Antibody replacements against a halobacterial GIY-YIG nuclease family protein

The target is a GIY-YIG nuclease family protein from Halobacteria, possibly a single domain of it: MSLEWSEPYRLAERLDADPPDTGVYRIWYEEQDSTLAYIGESSNIPSRLYNHEQTFGEQGLFAYAERGDLDASHKRQEIETDLIGAYYIETKQAPLAQFGHTDRVPP

The starting antibody Fv, with heavy (HC) and light (LC) chains each numbered sequentially, is: VH: EVQLQQSGPELVKPGASVKISCKASGYTSNNYAINWVKQSPEKSLEWIGEMNLYFKITTYNQNFKAKATLTVDQSSSTAYMQLKSLTSEDSAVYYCARRQDDFDSDTPLVMDVWGTGTTVTVSS VL: DIQMTQSPASLSASVGATVTITCRTSENIRNYLAWYQQRQGKSPQLLVYAASNLADGVPSRFSGSGSGTQYSLKINSLQSEDVARYYCQHSLSRPKTFGGGTQLEIK

Folding the sequences together gives this model.
């Protein structure tokens, strides 16, 4: 898939990063470790990342890819699903918090 | 119905420590965080910090970093706050409060369920 | 820290009246504001979140409004059970801070 990912930001920096309203995003913890915690889509990424900063913590990393061209949630969810699938094929696991079992995600 | 039951009142001497518990019941998920809030005798409220139960990530108000330690026992669904080096200024009612998580929400998630409160009295 | 200035500090009104409590903030808090009710001897309870969203189970006579640096809680048709202390609280950034509170009484 051809997405233009932003540079990484800390969740504490989310306001300075000024993310777009609409698109996809990914969350992880270590700059040198590509193990993902979560992949998401939203039409209000700033508000979504506000909630995620409280959940994943200030030191969590995120990157986004703007898709303001996708006005329908199912089209963004299709991209989200494709990203999760590609990650699973490469790593043999889903992002650590992807399917609601967050009690097993180490910090 | 979700409930947060806190431990009973504490009467302690200056310099001592106290550990307050907050036991959650009436739900089926660990996807929440516990906040701690101090209410002074003058009724002012101060946020102490938050710990989420699933990542055990703790965030402190800078004013409380040296005073409070937040922990959790997931097997009993109990959060704890330890207050150390107590002074008369620490005499207050302490509340725990839940923030329920929802990874798909674009609406700000807030403290929606509050505990019963624990009165701490530091005597001279 | 974001300062929260709540007014009035105390308020007395008759049953059936309409009252308004205000909360002014030292910076734009982008609607990350909640209102809490605390009855005598009880724990606080959430009334309003995100400036204007009524929490589940809260009577429709309560409403929140405002934006930027000024927010209001309005109580229509005041009832005797509304005797309580009311707090605003922002959650835009850390630390989360509260207003000084408003004590509401019935004449």
């Amino acid at each position: 898939m051809s997405l233009e990912w932003s540079e990484p930001y800390r969740l504490a920096e989310r306001l300075d990063a000024d993310p777009p309203d609409t698109g996809v995003y990914r969350i992880w913890y270590e700059e040198q470790d590509s193990t993902l915690a979560y992949i998401g889509e939203s039409s209000n990424i700033p508000s979504r990342l506000y909630n995620h900063e409280q959940t994943f913590g200030e030191q969590g990393l995120f990157a986004y890819a703007e898709r303001g061209d996708l006005d329908a949630s199912h089209k963004r969810q299709e991209i989200e699903t494709d990203l999760i699938g590609a990650y699973y094929i490469e790593t043999k696991q889903a992002p650590l918090a992807q399917f609601g079992h967050t009690d097993r995600v180490p910090p | 119905e979700v409930q947060l039951q806190q431990s009973g009142p504490e009467l302690v001497k200056p310099g001592a420590s106290v550990k307050i518990s907050c036991k959650a019941s009436g739900y089926t998920s660990n996807n929440y965080a516990i906040n701690w809030v101090k209410q002074s005798p003058e009724k002012s409220l101060e946020w102490i910090g938050e710990m989420n139960l699933y990542f055990k990530i703790t965030t402190y108000n800078q004013n409380f970093k040296a005073k409070a330690t937040l922990t959790v026992d997931q097997s009993s669904s109990t959060a704890y706050m330890q207050l150390k080096s107590l002074t008369s200024e620490d005499s207050a009612v302490y509340y725990c409060a839940r923030r329920q998580d929802d990874f798909d929400s674009d609406t700000p998630l807030v403290m929606d369920v509050w505990g019963t409160g624990t009165t701490v009295t530091v005597s001279s | 820290d974001i300062q929260m200035t709540q007014s009035p500090a105390s308020l007395s009104a008759s049953v059936g009246a309409t009252v308004t409590i205000t909360c002014r903030t030292s910076e734009n808090i982008r609607n990350y504001l909640a209102w809490y009710q605390q009855r005598q001897g009880k724990s606080p309870q959430l009334l309003v979140y995100a400036a204007s969203n009524l929490a589940d189970g809260v009577p429709s006579r309560f409403s929140g409004s405002g934006s930027g640096t000024q927010y209001s809680l309005k109580i229509n048709s005041l009832q005797s059970e509304d005797v309580a202390r009311y707090y605003c609280q922002h959650s835009l950034s850390r630390p989360k801070t509260f207003g000084g509170g408003t004590q509401l009484e019935i004449k």

Every structure and binding effect described here is a prediction, and none has been measured.

HC Phe103His and HC Ser105Thr both alter CDR-H3, where Phe103 packs against target Tyr38, His52, Thr55, Phe56 and Ala97, and the Ser105 backbone hydrogen-bonds to target Arg48 and Asn51. Does predicted binding go up, go down or stay flat? Down, sharply, so the starting design remains the current lead. Thr105 keeps the backbone bonds. His103 gains a backbone bond to target His52 but leaves Phe56 and Ala97, suggesting that a polar ring suits this largely aromatic pocket poorly.

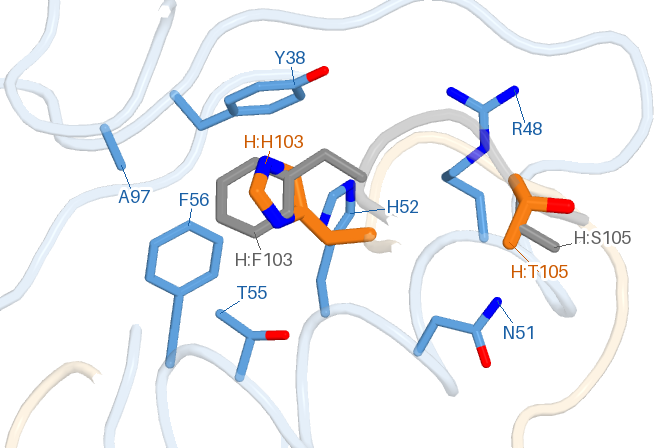
HC Phe103His and Ser105Thr, with old side chains gray, new ones orange and target residues, including Tyr38, Arg48 and Phe56, blue. In every panel, a dashed line is a polar contact in that particular model; the text follows the consensus of the predictions, so the two can differ.

With HC Ser105Thr alone, at the residue whose backbone holds target Arg48 and Asn51, does the antibody gain or lose predicted affinity? It gains, and this variant becomes the current lead. The bonds are unchanged, so contacts do not explain the gain. The result does point to His103 as the source of the previous loss.

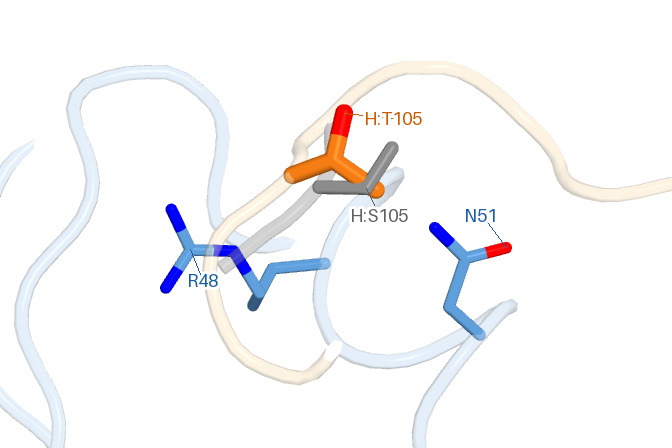
HC Ser105Thr beside target Arg48 and Asn51.

HC Phe55Trp changes a CDR-H2 residue resting on target Thr55 and Phe56, while HC Asp104Lys changes a CDR-H3 residue that hydrogen-bonds to target Tyr38 and, through its backbone, Arg48. What is the expected outcome? Probably improved binding, and both replacements join the current lead. Trp55 spreads over target Phe56, Ala97, Val105 and Pro106. Lys104 keeps the backbone bond and trades Tyr38 for a salt bridge with target Glu80, while HC Asn52 loses its bond to the target Thr55 backbone. Broader nonpolar packing, the new charge pair or both could be responsible.

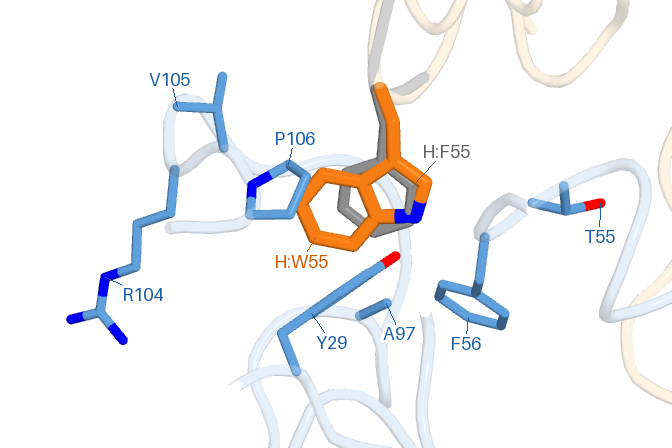
HC Phe55Trp with target Phe56, Ala97, Val105 and Pro106.

LC Arg94Tyr replaces a CDR-L3 residue that forms salt bridges with target Glu53 and Glu58. Does it help or hurt predicted binding? Neither, and the current lead stands. Tyr94 lies against the same glutamates, so its packing may make up for the lost charge pairing.

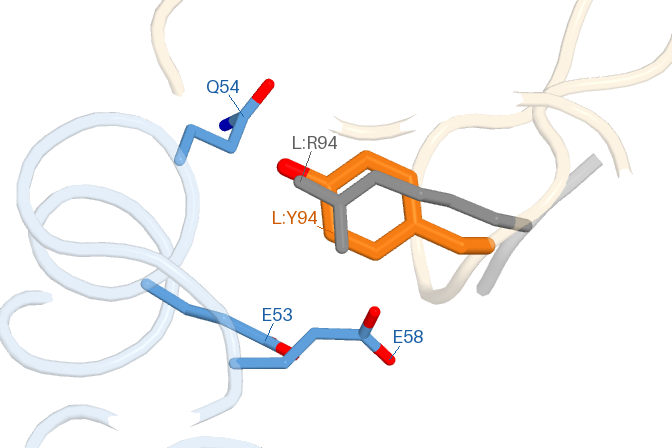
LC Arg94Tyr with target Glu53, Gln54 and Glu58.

The next step pairs HC Asn52Leu, at a CDR-H2 residue touching target Thr55, with HC Leu109Gly, at a CDR-H3 residue that packs on target Asn51 and bonds to it through the backbone. Is modelled binding up, down or flat? Far down, and the pair is dropped. No reliable bound structure emerges. Glycine may loosen the loop, or leucine may fit badly where a small polar group sat, but the effects cannot be separated.

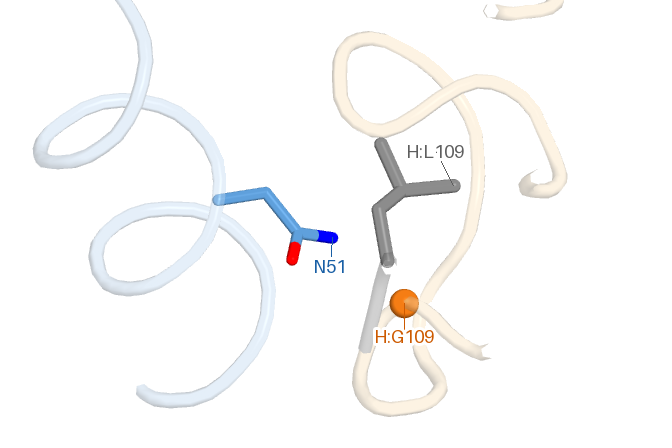
HC Leu109Gly beside target Asn51.

HC Thr105Ser restores the original residue where the backbone bonds to target Arg48 and Asn51. Is affinity predicted to rise or fall? Neither, so the current lead keeps threonine. Those bonds persist, although HC Phe103 loses a backbone bond to target Arg48. Threonine's earlier advantage does not show in this background.

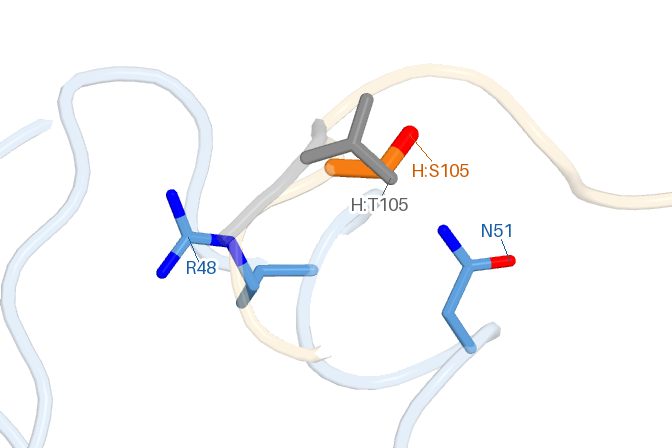
HC Thr105Ser with target Arg48 and Asn51.

What is expected of HC Arg99Ala together with LC Arg94Trp? In CDR-H3, Arg99 packs on target Gln54 and hydrogen-bonds to its backbone, while Arg94 pairs with target Glu53 and Glu58. Binding is probably much diminished, and neither replacement is kept. The complex cannot be modelled with confidence. Since LC position 94 tolerates tyrosine, suspicion falls on losing Arg99, though the bulkier tryptophan could also contribute.

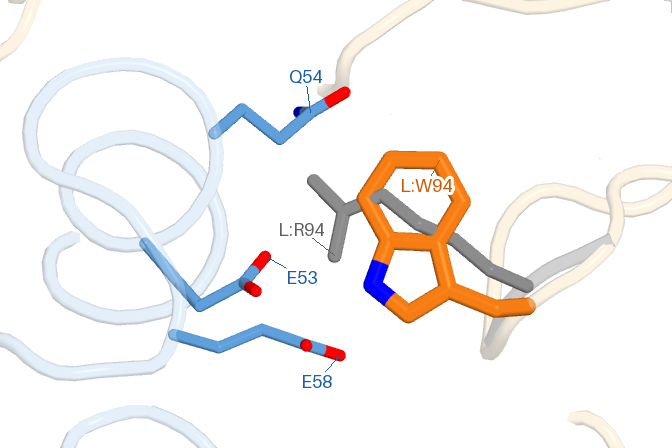
LC Arg94Trp, laid onto the earlier design's pose, with target Glu53, Gln54 and Glu58.

HC Ile57Lys alters a CDR-H2 contact with target Phe56. It comes with HC Asp106Trp, at a CDR-H3 residue that forms a salt bridge with target Arg48, hydrogen-bonds to Ser42, touches Asn44 and makes a backbone bond to Ser47. Do they help or hurt in the prediction? They hurt badly and are discarded, leaving no trustworthy pose. Tryptophan cannot supply aspartate's charge, and lysine brings a charge to a nonpolar contact, so either could be at fault.

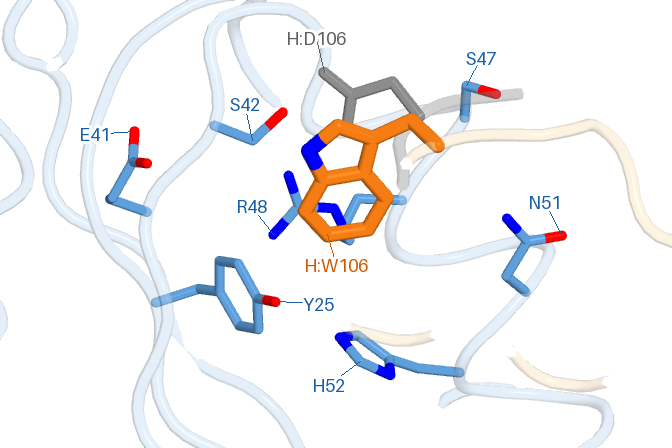
HC Asp106Trp, laid onto the earlier design's pose, with target Ser42, Ser47 and Arg48.

HC Tyr54Gln and HC Pro108Tyr replace a CDR-H2 residue lying on target His101 and a CDR-H3 residue lying on target Tyr50. Which way does computed binding move? Steeply down, so the current lead is unchanged. The antibody's placement becomes uncertain. Proline may hold CDR-H3 in shape, but this step does not isolate it from the glutamine.

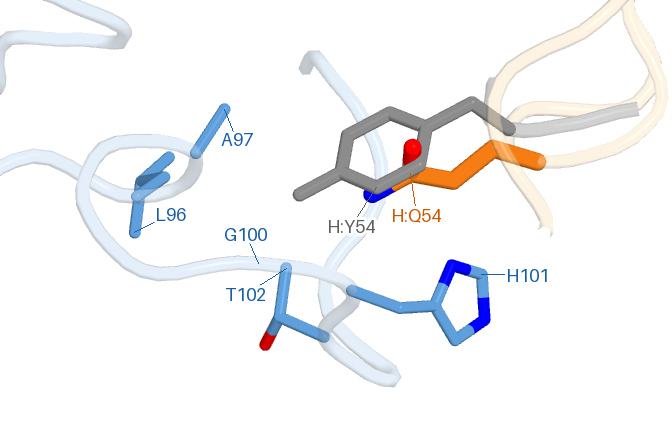
HC Tyr54Gln, laid onto the earlier design's pose, near target Gly100, His101 and Thr102.

Now consider HC Tyr54Leu with HC Phe103Leu. Tyr54 touches target His101, while Phe103 sits among target Tyr38, His52, Thr55, Phe56 and Ala97 and makes a backbone bond to Arg48. Is predicted affinity gained or lost? Gained, and both leucines enter the current lead. Leu54 only grazes target Thr55, Gly100 and His101. Leu103 keeps the pocket contacts except Ala97, and its backbone now bonds to target Tyr38 instead. The pocket seems to accept a nonpolar side chain without a ring, though either replacement could account for the gain.

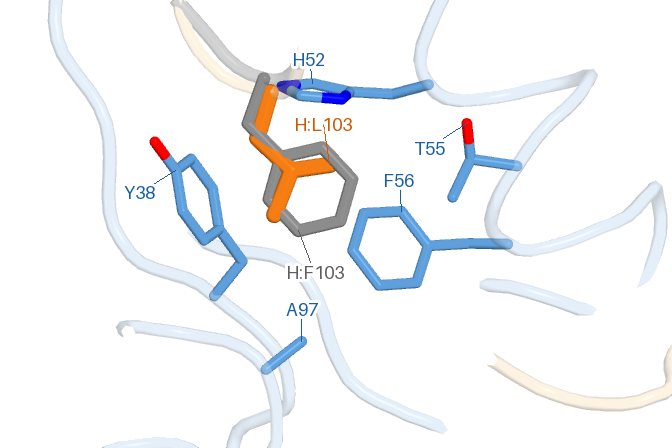
HC Phe103Leu among target Tyr38, His52, Thr55, Phe56 and Ala97.

HC Asn52Lys changes a residue that again hydrogen-bonds to the target Thr55 backbone, and LC Tyr32Trp changes a CDR-L1 residue packed on target Tyr50. What should we expect? Probably much weaker binding, so neither is retained. Lys52 bonds to the target Gln54 backbone and packs on Thr55, while Trp32 covers target Ser47, Tyr50 and Asn51. Elsewhere, HC Trp55 leaves target Leu96 and Ala97, and HC Asp106 loses its backbone bond to target Ser47. The larger side chains may push their neighbors out of position.

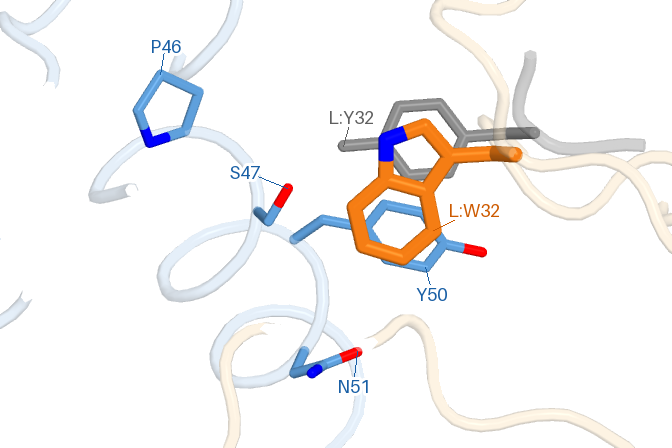
LC Tyr32Trp with target Pro46, Ser47, Tyr50 and Asn51.

Does combining HC Thr105Ser and LC Arg94Tyr help or hurt? Thr105 makes backbone bonds to target Arg48 and Asn51, and Arg94 pairs with target Glu53 and Glu58. Predicted binding is about the same, and the current lead stays. Ser105 keeps its bonds and Tyr94 packs on the glutamates, while HC Leu103 loses its backbone bond to target Tyr38. The replacements appear as tolerable together as apart.

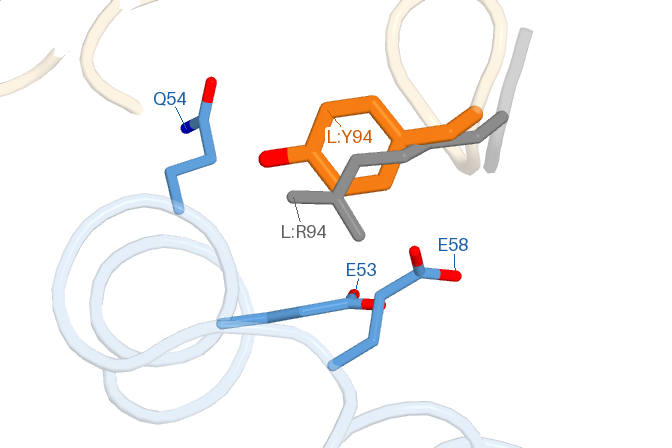
LC Arg94Tyr beside target Glu53, Gln54 and Glu58.

LC Lys96Gln replaces a CDR-L3 residue that hydrogen-bonds to target Gln54. Is the prediction for binding up, down or flat? Down, so lysine stays. Gln96 hardly reaches target Gln54, and although LC Arg94 now packs there, HC Leu109 loses its backbone bond to that residue and LC Arg30 leaves target Leu15. Lysine's length and charged tip probably help organize the contacts around Gln54.

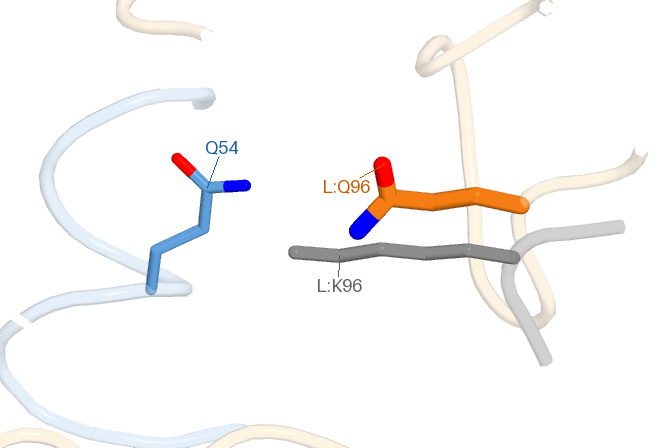
LC Lys96Gln beside target Gln54.

HC Leu53Thr, at a CDR-H2 position with no lasting target contact, accompanies HC Thr105Ser, where the backbone binds target Arg48 and Asn51. Does the variant gain or lose modelled affinity? Neither, and it is not adopted. Thr53 also makes no stable contact, and Ser105 keeps its bonds. HC Leu103 and Leu109 lose backbone bonds to target Tyr38 and Gln54 respectively, suggesting that these are not essential.

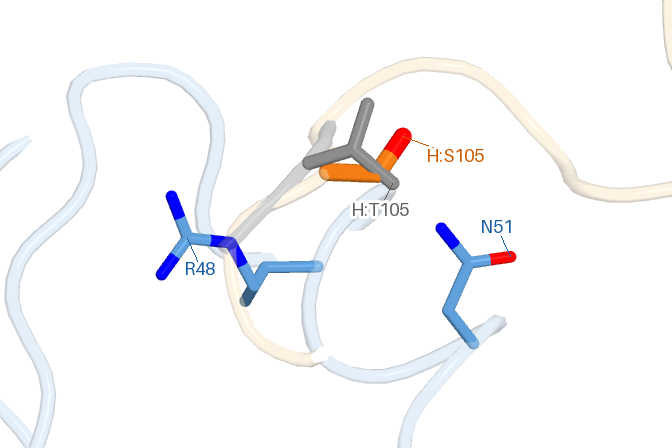
HC Thr105Ser next to target Arg48 and Asn51.

What is expected when HC Thr105Ser, at that same contact with target Arg48 and Asn51, comes with LC Ile29Val, at a CDR-L1 position that does not steadily touch the target? Probably unchanged binding, leaving the current lead in place. Ser105 bonds as before, and Val29 adds no contact. HC Trp55 picks up target Arg104, while HC Leu103 loses its bond to target Tyr38. Each replacement removes just a methyl group, apparently at little cost.

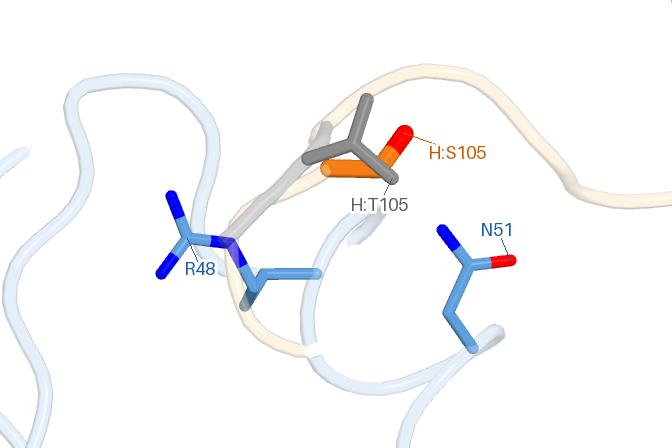
HC Thr105Ser shown with target Arg48 and Asn51.

HC Trp55Leu replaces a ring that now spans target Tyr29, Ala37, Phe56, Leu96, Ala97, Thr102 and Pro106. Its partner, HC Leu103Met, alters the residue packed on target Tyr38, His52, Thr55 and Phe56, with a backbone bond to Tyr38. Do they help or hurt predicted binding? Neither, and the current lead holds. Leu55 touches only target Thr55 and Phe56, while Met103 packs on target Tyr38, His52 and Phe56 without the bond. The contacts do not explain why so much lost packing costs so little, though both positions remain nonpolar.

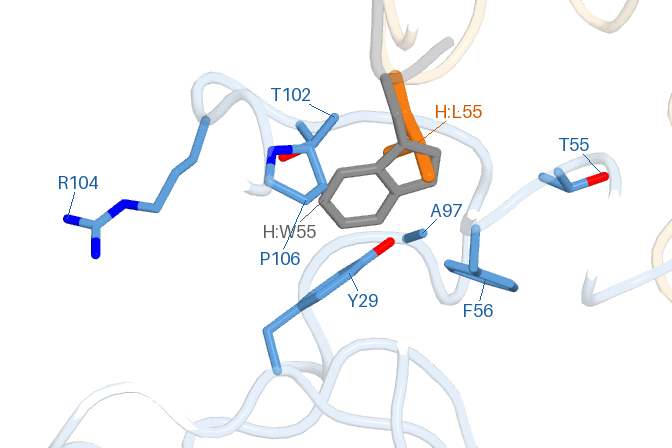
HC Trp55Leu with target Tyr29, Thr55, Phe56, Ala97 and Pro106.

HC Asn31Gly changes a CDR-H1 residue that brushes target Gly100, and LC Arg30Trp changes a CDR-L1 residue resting on target Leu15. Does computed binding go up, go down or stay flat? It stays flat, and neither is carried forward. Neither new residue holds a steady contact, which suggests that the old contacts contribute little.

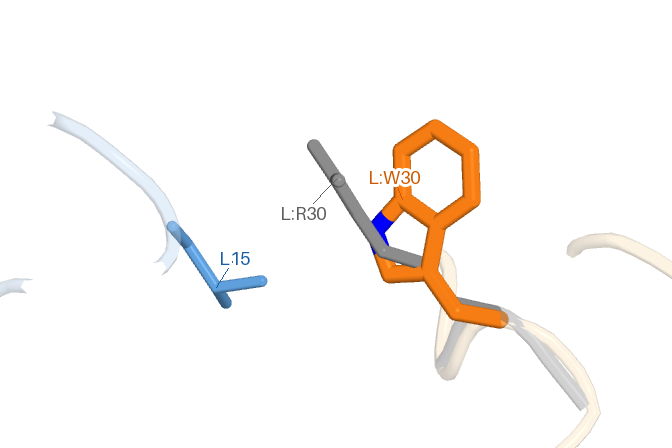
LC Arg30Trp near target Leu15.

If LC Arg94Tyr alone removes the current lead's salt bridges with target Glu53 and Glu58, is affinity predicted to be gained or lost? Neither, so arginine stays. Tyr94 again packs on the glutamates, and LC Ser91 exchanges its backbone bond to target Tyr50 for packing. The salt bridges again look replaceable.

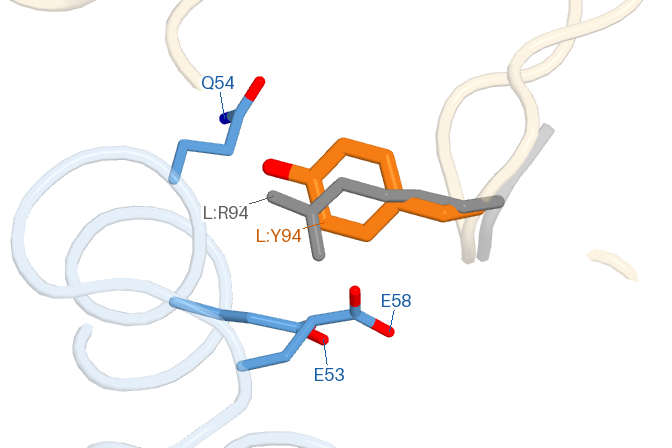
LC Arg94Tyr alongside target Glu53, Gln54 and Glu58.

The best design overall carries HC Tyr54Leu, Phe55Trp, Phe103Leu, Asp104Lys and Ser105Thr. It is predicted to bind far better than the starting antibody, with a confidently modelled interface, and its sequence is: VH: EVQLQQSGPELVKPGASVKISCKASGYTSNNYAINWVKQSPEKSLEWIGEMNLLWKITTYNQNFKAKATLTVDQSSSTAYMQLKSLTSEDSAVYYCARRQDDLKTDTPLVMDVWGTGTTVTVSS VL: DIQMTQSPASLSASVGATVTITCRTSENIRNYLAWYQQRQGKSPQLLVYAASNLADGVPSRFSGSGSGTQYSLKINSLQSEDVARYYCQHSLSRPKTFGGGTQLEIK

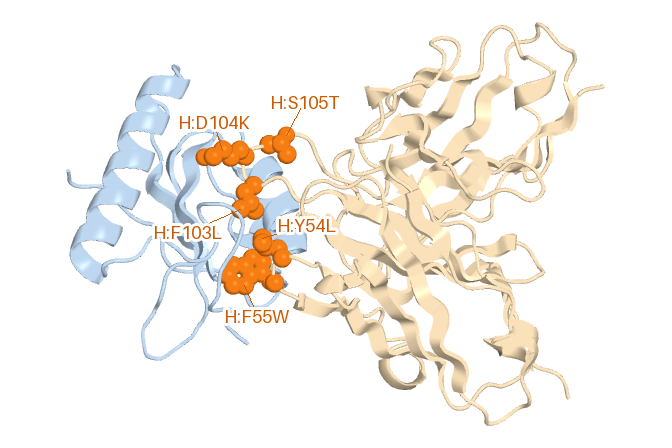
The final complex, with the target pale blue, the antibody pale orange and side chains that differ from the start as orange spheres.

What, then, does this target want from a binder? The predictions favor a CDR-H3 whose backbone, from HC Lys104 through Leu109, hydrogen-bonds along the target helix carrying Ser47, Arg48, Asn51 and Gln54. At HC position 103 they favor a nonpolar side chain against target Tyr38, His52 and Phe56, with leucine in the best design, phenylalanine and methionine workable, and histidine one to avoid. HC position 55 also suits a nonpolar residue beside target Phe56. Tryptophan there and lysine at HC position 104, facing target Glu80, are favored as a pair. At HC position 105, threonine does at least as well as serine.

Around target Gln54, the predictions favor keeping LC Lys96 and, less certainly, HC Arg99. They also favor retaining a small polar HC Asn52, nonpolar HC Ile57 and Leu109, acidic HC Asp106 against target Arg48, and HC Pro108 and LC Tyr32 against target Tyr50, although each of these is tested only in a paired replacement. Adding bulk at HC positions 52, 106 and 108 or LC position 32, or stripping the side chain at HC position 99 or 109, accompanies large predicted losses and is best avoided. There is more freedom at HC positions 31 and 53 and LC positions 29 and 30, and LC position 94 accepts either arginine or tyrosine.